# Side-chain replacements in a nanobody against a histidine phosphatase

The target was a histidine phosphatase family protein from Actinomycetota, with the sequence: MSEVPEGHKLYLARHGETDDNREPIRVQGFSDPPLNDTGRRQARELAARVEPLGLRSLWSSDLRRARLTAEIVGARLGLAVTLDPRLREANRGRWEGRLFVDIARECPDRYAAWRRAGDSFRFPEGESLREQSERVCDCLEAIRATSALPALVVCHGGSIRVALSERDPRGLDAFHEFEIPNVAVVPL

Its largely helical site was engaged by a nanobody (VHH), which began as: QVQLQESGGGLVQAGDSLRLSCTTSGSSIANFRMGWFRQAPGEEREFGASIRLSGRTRYADSVKGRFTISRDNAKNTVYLQMNSLKAEDTAVYYCAAKDIRVRSIGTDYDYWGQGTQVTVSS

Predicted complex (target, then binder):
């Protein structure tokens, strides 16, 4: 069982599993699926894993999968959840709810662009990765400046990837290099 | 009322350097992500550079390696050091600020200066 390293001011956690995370995997973005039974169990395990960190505040995306994960953690730790919509997963536009395998087959050039990532990639009728990066990183800087620390921030795979990309010399070209499973905890 | 005032523009020769300043009144810049944009005649305003509260910077490809953005929170001022200037750098340069305390998804900058003209002759 891996322990989370102590001594950091921010910790990012990905929400627990939803049914759209199960194979065949569907695109989630601003769409709002709830946690499934596995996701709720994962959130209880997350709460136990982060309890030793001495967290002073708890933040979350307002999307249900993140909010419900954070509420389970907050109940165990005695912390109220502060919501901030800047922590959301990217608006994935026309891809939302679709199977990733169908997108790869039906839109291979756009899917290849997604796999390269970078500042200019934009989900069709959705956000660009640069837009997501700006709002997520603005939020994280606000949390560092104005909240009790250390803080836990419950958010999404894309949110965590843009935050990590911000500190990577490769920027958003590194977006897909980060492995962020459900309930992963990433110190910043 | 937050106000941004650019200074340091002017006429220079290709290859020269120039330093722009942006002084903010009405609020501290300590909670602002700051940016420099530019607009050449007949063109859309384009991103040049930005600097976060942390000091982390981002640059448009067209200026990367030649321009450096910096901030001095004590002086409430952001700078743009422009080296190896080219004729295509001729533009009105605008300072912009985003208040990171505003909890909205939009990424548009909240405050803009009036601009300062930079002209690079060949």
């Amino acid at each position: 069982m891996s322990e989370v390293p102590e001594g950091h001011k921010l910790y990012l956690a990905r929400h627990g599993e939803t049914d759209d995370n199960r194979e065949p995997i569907r695109v989630q973005g601003f769409s709002d699926p709830p946690l499934n039974d596995t996701g709720r169990r994962q959130a209880r395990e997350l709460a136990a894993r982060v309890e030793p960190l001495g967290l002073r505040s708890l933040w979350s995306s307002d999307l249900r999968r993140a909010r419900l994960t954070a509420e389970i953690v907050g109940a165990r730790l005695g912390l109220a959840v502060t919501l901030d919509p800047r922590l959301r997963e990217a608006n994935r536009g026309r891809w939302e709810g679709r199977l990733f395998v169908d997108i790869a087959r039906e839109c291979p050039d756009r899917y290849a662009a997604w796999r390269r990532a970078g500042d200019s990639f934009r989900f069709p009728e959705g956000e660009s990765l640069r837009e997501q990066s700006e709002r997520v990183c603005d939020c994280l800087e606000a949390i560092r400046a104005t909240s009790a620390l250390p803080a836990l921030v419950v958010c999404h795979g894309g949110s965590i990837r843009v935050a990590l990309s911000e500190r990577d010399p490769r920027g958003l070209d590194a977006f897909h290099e980060f492995e962020i499973p459900n309930v992963a905890v990433v110190p910043l | 009322q937050v106000q941004l005032q650019e200074s340091g523009g002017g006429l220079v020769q290709a290859g020269d350097s120039l330093r722009l300043s942006c002084t903010t009144s009405g609020s501290s810049i300590a909670n602002f992500r700051m940016g420099w944009f530019r607009q050449a005649p007949g063109e859309e305003r384009e991103f040049g550079a930005s600097i976060r509260l942390s000091g982390r910077t981002r640059y448009a490809d067209s200026v990367k390696g030649r321009f450096t953005i910096s901030r001095d929170n004590a002086k409430n001022t952001v700078y743009l050091q422009m080296n190896s200037l080219k004729a295509e750098d001729t533009a009105v340069y605008y300072c912009a600020a985003k208040d990171i305390r505003v909890r909205s998804i939009g990424t548009d900058y909240d405050y803009w200066g009036q601009g300062t003209q930079v002209t690079v002759s060949s």

The site included the target's acidic E131, E134, D138, E141 and E166, alongside a patch formed by F30, P85, R88 and R135. Numbering is sequential along each chain and follows no antibody scheme. All structures and binding changes were computational predictions, not experimental observations. Each candidate was made from the best design so far, called the template.

## 1. R56->S, R58->L, S104->T and T107->L

In the binder's CDR2, R56 touched target E166 and R167, while R58 formed salt bridges with target D119 and E134. In CDR3, S104 grazed target R86 and T107 met target E131. The replacements rendered the binder less potent in predicted binding.

Binder S56 hydrogen-bonded to target E166, and T104 and L107 kept their predecessors' contacts. The uncharged L58 lost the salt bridges, a plausible cost on this acidic surface.

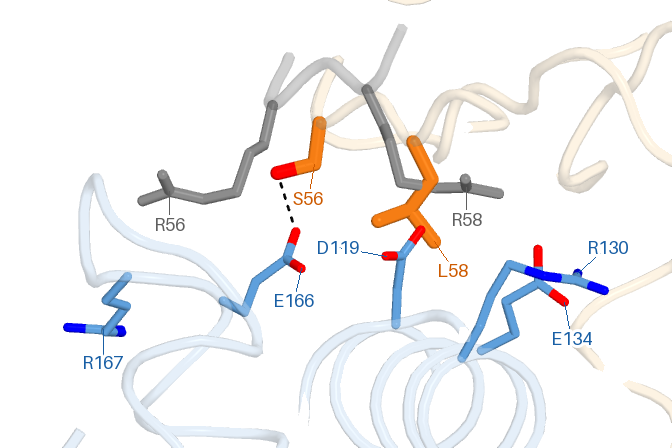
R58->L and R56->S near target D119, E134 and E166, with old side chains gray, new ones orange and target residues blue. Here and below, any dashes link polar atoms that lie close in one sampled model; the description keeps to bonds found in a majority of the models.

## 2. R52->Y, L53->T, K98->G and V102->T

Binder R52 paired with target D138, E141 and E166, and L53 touched E141. Binder K98 brushed target D138, and the V102 backbone hydrogen-bonded to target R86. For this variant, predicted binding deteriorated sharply.

No reliable pose emerged, so contacts could not explain the result. Removing an arginine from among the target's carboxylates was one possible cause.

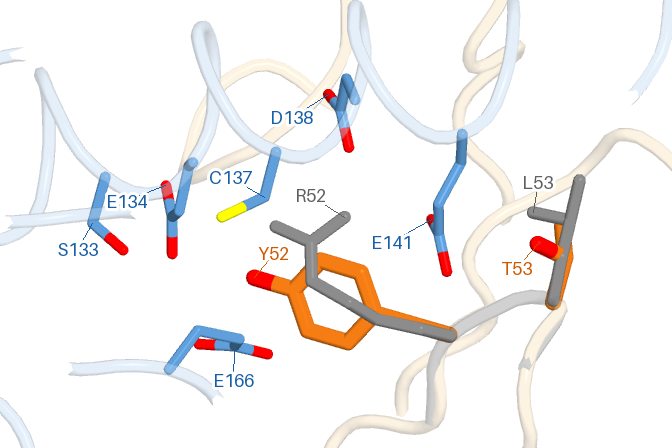
R52->Y and L53->T laid onto the template's pose, near target D138, E141 and E166.

## 3. R33->K and I100->N

Binder R33, in CDR1, formed a salt bridge with target D138, while I100 lay against target D138, E141 and A142. With these replacements present, the binder's hold was expected to loosen.

Binder K33 paired with target E134 and D138. N100 hydrogen-bonded to the target's D138 backbone but no longer reached E141 or A142, suggesting that added polar contacts did not repay lost packing.

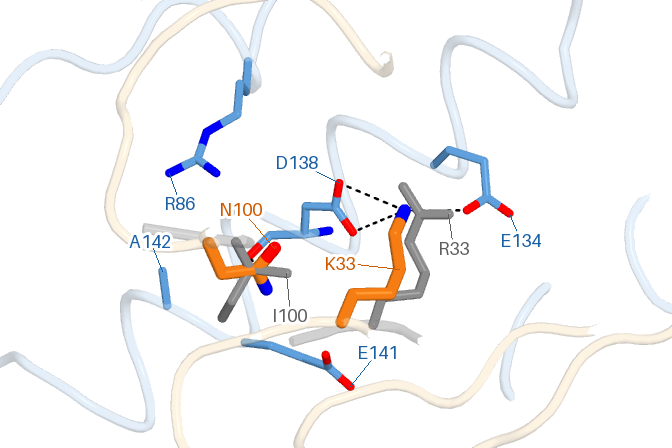
I100->N and R33->K near target E134, D138, E141 and A142.

## 4. I100->K and I105->Y

Both CDR3 isoleucines supplied packing, I100 around target A142 and I105 against target F30, P85, R88 and R135. In essence, replacing them greatly reduced predicted binding.

The pose shifted. Binder K100 traded its packing for a salt bridge with target E141, Y105 lost target R135, and V102 lost its backbone bond to target R86. The longer or bulkier side chains may have fitted poorly.

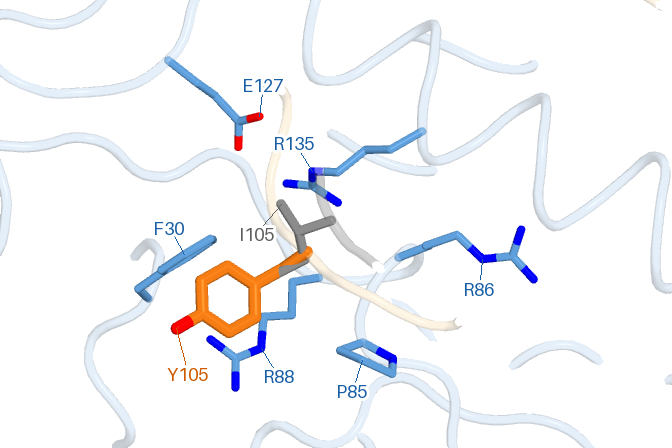
I105->Y near target F30, P85, R88 and R135.

## 5. I105->L and T107->I

Binder I105 occupied the target's F30 patch, whereas T107 reached only target E131. These replacements made the binder more potent in modelled binding, and the candidate became the template.

L105 retained the patch, and I107 extended to target E134 and R135. Binder R33 and R52 also gained salt bridges with target E134. Isoleucine probably covered the aliphatic stems of the charged target residues better than threonine did, although neither replacement was tested alone.

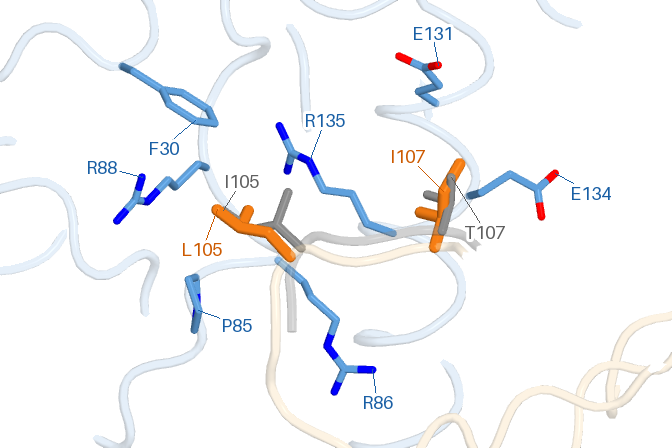
I105->L and T107->I near target F30, P85, E131, E134 and R135.

## 6. N31->S and L105->V

Binder N31 only skimmed target A145, while L105 spanned the patch from target F30 to R135. For this variant, computed binding deteriorated greatly.

S31 made no lasting contact, V105 lost target R135, and binder R52 lost its salt bridges with target E134 and E166. Valine was possibly too short to fill the patch, with consequences elsewhere in the interface.

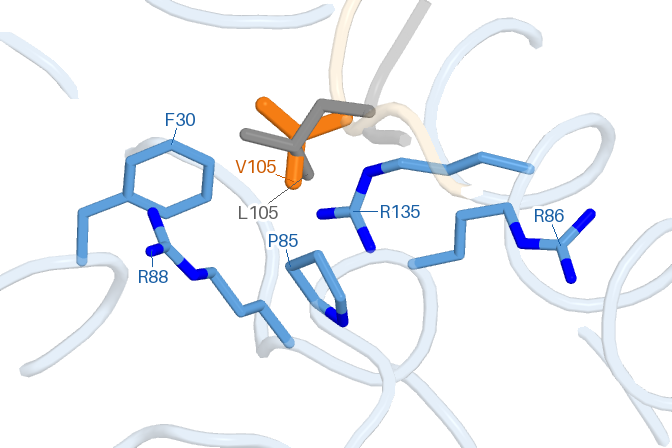
L105->V near target F30, P85, R88 and R135.

## 7. R52->E and S54->R

Binder R52 paired with target E134, D138, E141 and E166, and S54 hydrogen-bonded to E141. Once both were replaced, the predicted hold loosened drastically.

E52 lost those salt bridges and placed a negative charge beside target D138. R54 paired with target E141 but approached the positive target R144. Repulsion from the charge reversal at position 52 seemed the likeliest explanation.

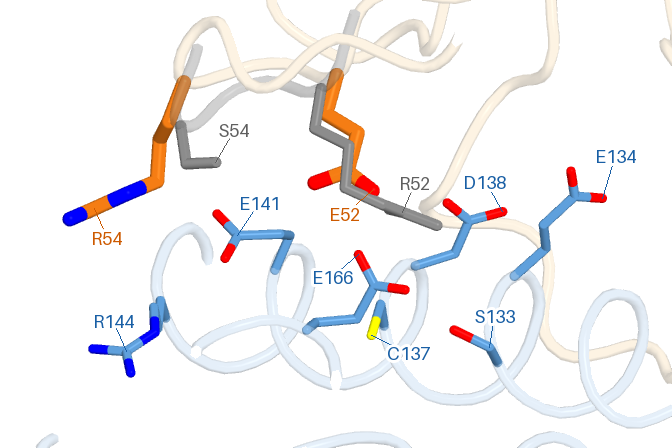
R52->E and S54->R near target E134, D138, E141 and R144.

## 8. A30->S, V102->P, S104->T and Y109->F

Binder A30 and Y109 had no stable target contact. V102 bonded through its backbone to target R86, and S104 grazed target P85 and R86. The net effect was to boost predicted binding, and all four replacements entered the template.

Contacts at these positions were unchanged and did not explain the gain, though binder I100 picked up packing against target E141. Proline may have stiffened CDR3 in a suitable shape, but its contribution was not isolated.

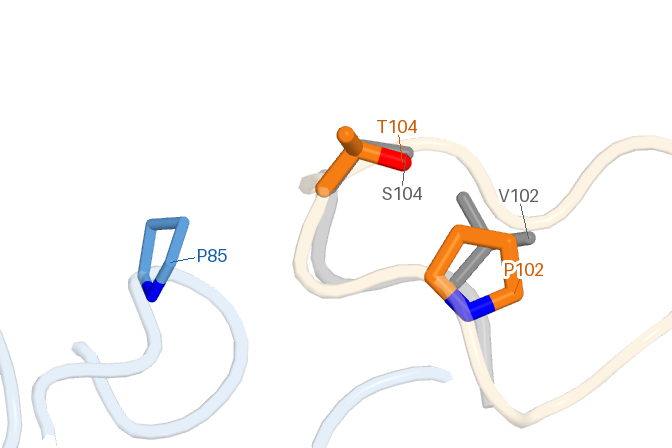
V102->P and S104->T near target P85.

## 9. R56->L, K98->R, I100->M and R103->K

Binder R56 touched target E166 and R167, K98 brushed target D138, I100 covered target D138, E141 and A142, and R103 rested on target W59 and D84. The replacements left the binder less potent in predicted binding.

L56 lost target R167 and M100 lost target A142, while R98 and K103 preserved the earlier contacts. Binder R52 also lost salt bridges with target E141 and E166, so several small losses may have accumulated.

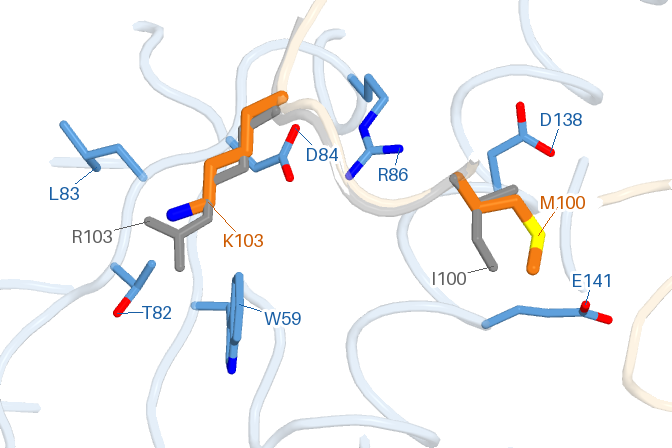
R103->K and I100->M near target W59, D84, D138 and E141.

## 10. L53->F, I100->D, R103->N and L105->Q

Binder L53 lightly touched target E141. I100, R103 and L105 sat against the target around D138, W59 and F30, respectively. For this variant, binding was predicted to deteriorate severely.

The binder could not be placed with confidence, leaving its contacts unknown. Plausibly, polar side chains removed hydrophobic packing from CDR3, and D100 was repelled by the acidic helix.

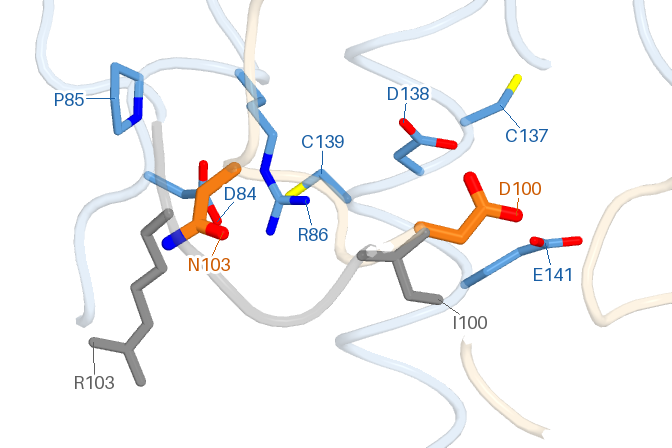
I100->D and R103->N laid onto the template's pose, near target D84, R86, D138 and E141.

## 11. L53->F, S54->K, R56->S and R103->N

Binder L53 grazed target E141, to which S54 hydrogen-bonded. R56 met target E166 and R167, and R103 met target W59 and D84. With these replacements in place, the modelled hold became far looser.

F53 remained marginal, and K54 kept only the backbone bond. S56 hydrogen-bonded to target E166 but lost R167, and N103 lost target W59. Shortening both arginines probably sacrificed useful packing.

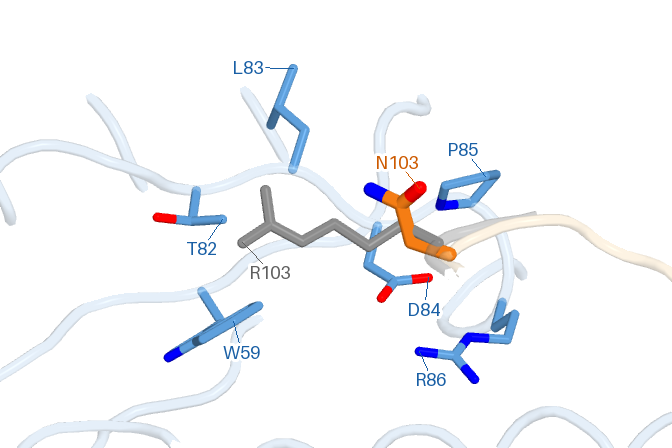
R103->N near target W59 and D84.

## 12. N31->Y and L53->V

Binder N31 had no persistent contact in this template, and L53 scarcely reached target E141. What the pair did was strengthen predicted binding, and the candidate became the template.

Y31 lay against target A145 and T146, while V53 gained packing and a backbone hydrogen bond with target E141. These gains apparently outweighed losses that included the salt bridge from binder R52 to target E166. The smaller valine may have let CDR2 settle closer.

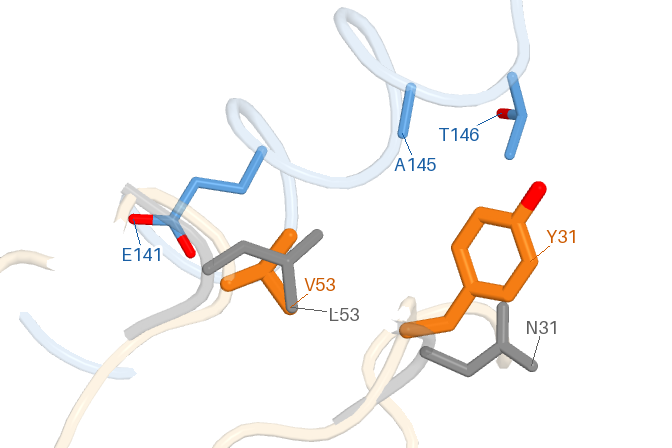
L53->V and N31->Y near target E141, A145 and T146.

## 13. L105->I and I107->V

Binder L105 filled the target's F30 patch, and I107 covered target E131, E134 and R135. The replacements rendered the binder neither more nor less potent in computed binding, so the template was retained.

I105 and V107 touched the same target residues as their predecessors. Both positions seemed to tolerate similar branched hydrophobic side chains, provided that coverage survived.

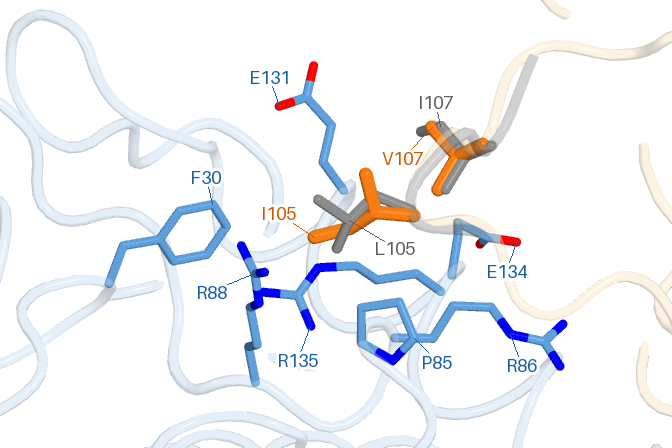
L105->I and I107->V near target F30, P85, E131, E134 and R135.

## 14. Y31->S and S54->M

Binder Y31 rested on target A145 and T146, and S54 hydrogen-bonded to target E141. For this variant, predicted binding persisted about unchanged, and the template stood.

S31 lost the tyrosine's contacts. M54 lay against target E141 and R144 and made a backbone bond to E141, while binder V53 lost its own. Either the methionine compensated or the tyrosine had contributed little.

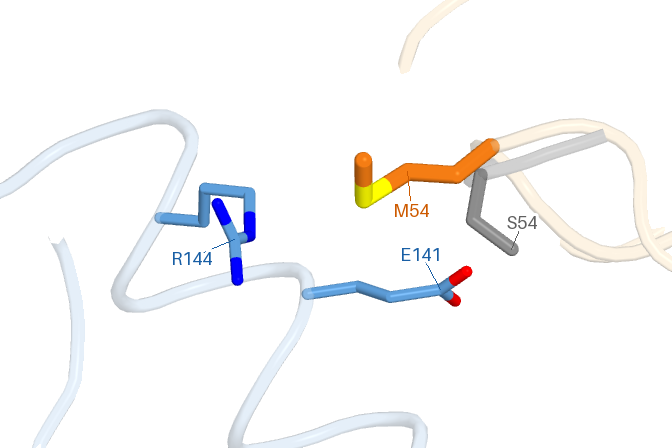
S54->M near target E141 and R144.

## 15. R33->N and P102->Y

Binder R33 formed salt bridges with target E134 and D138, and the P102 backbone bonded to target R86. With both replaced, the hold was expected to loosen greatly.

N33 offered only a hydrogen bond to target D138, and binder V53 lost its backbone bond to target E141. Y102 still bonded to target R86. The lost positive charge was a likely cause, perhaps compounded by a more flexible CDR3.

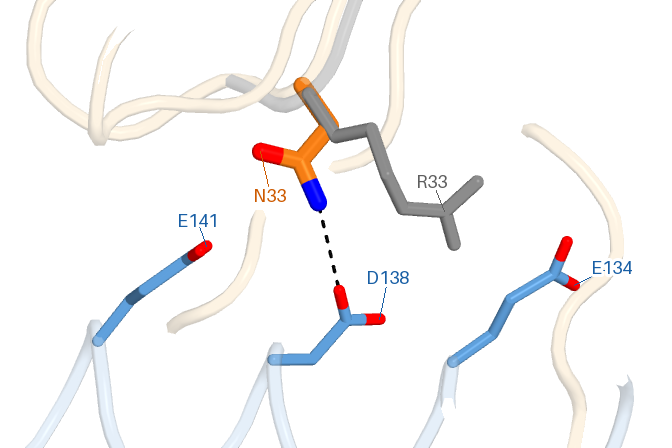
R33->N near target E134, D138 and E141.

## 16. S54->R and I107->E

Binder S54 engaged target E141, and I107 lay across target E131, E134 and R135. The overall effect of these replacements was to reduce predicted binding.

R54 contacted target E141 but brought like charge near target R144. E107 made no stable contact, and binder L105 lost target R135. The target's glutamates probably repelled the new glutamate.

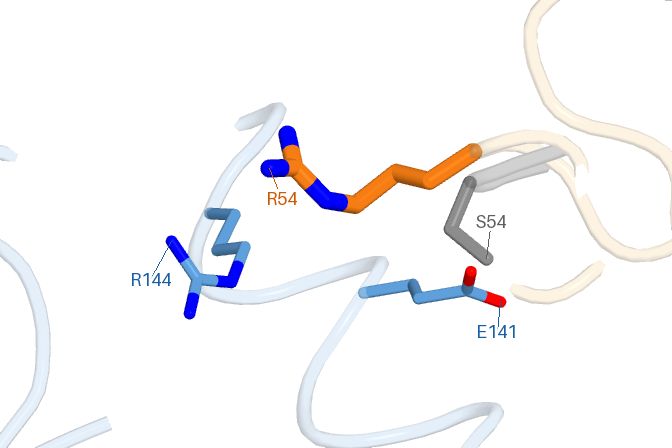
S54->R near target E141 and R144.

## The final design and the target's preferences

Candidate 12 was the best overall, with a confidently modelled interface and far better predicted binding than the start. It carried A30->S, N31->Y, L53->V, V102->P, S104->T, I105->L, T107->I and Y109->F, giving: QVQLQESGGGLVQAGDSLRLSCTTSGSSISYFRMGWFRQAPGEEREFGASIRVSGRTRYADSVKGRFTISRDNAKNTVYLQMNSLKAEDTAVYYCAAKDIRPRTLGIDFDYWGQGTQVTVSS

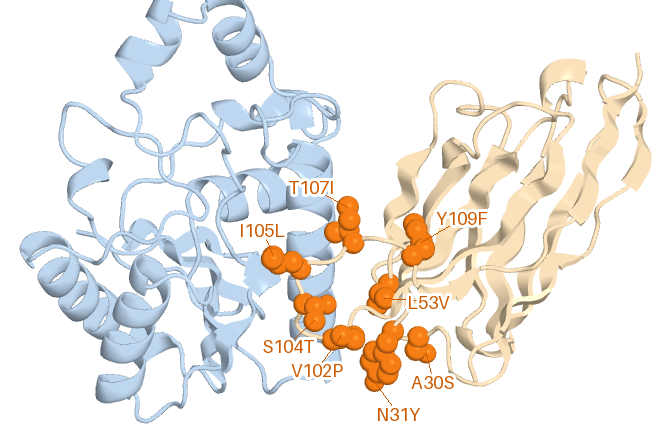
The final complex, with the target pale blue, the binder pale orange and side chains differing from the start as orange spheres.

The predictions favored positive charge facing the target's acidic helix, supplied by binder R33, R52 and R58 around target E134, D138 and E141. They also favored branched hydrophobic side chains in CDR3: isoleucine at 100, leucine or isoleucine at 105, and isoleucine or valine at 107. Binder R56 and R103 provided long side chains against target E166 and W59, respectively. Valine at 53 and proline at 102 accompanied gains, while positions 31 and 54 allowed some variation.

The predictions disfavored candidates that removed charge at binder positions 33, 52 or 58, placed acids at 52, 100 or 107, or added positive charge at 54. The same held for those that replaced I100 or made 105 smaller, aromatic or polar. Because replacements always came in groups, each positional preference remained an inference.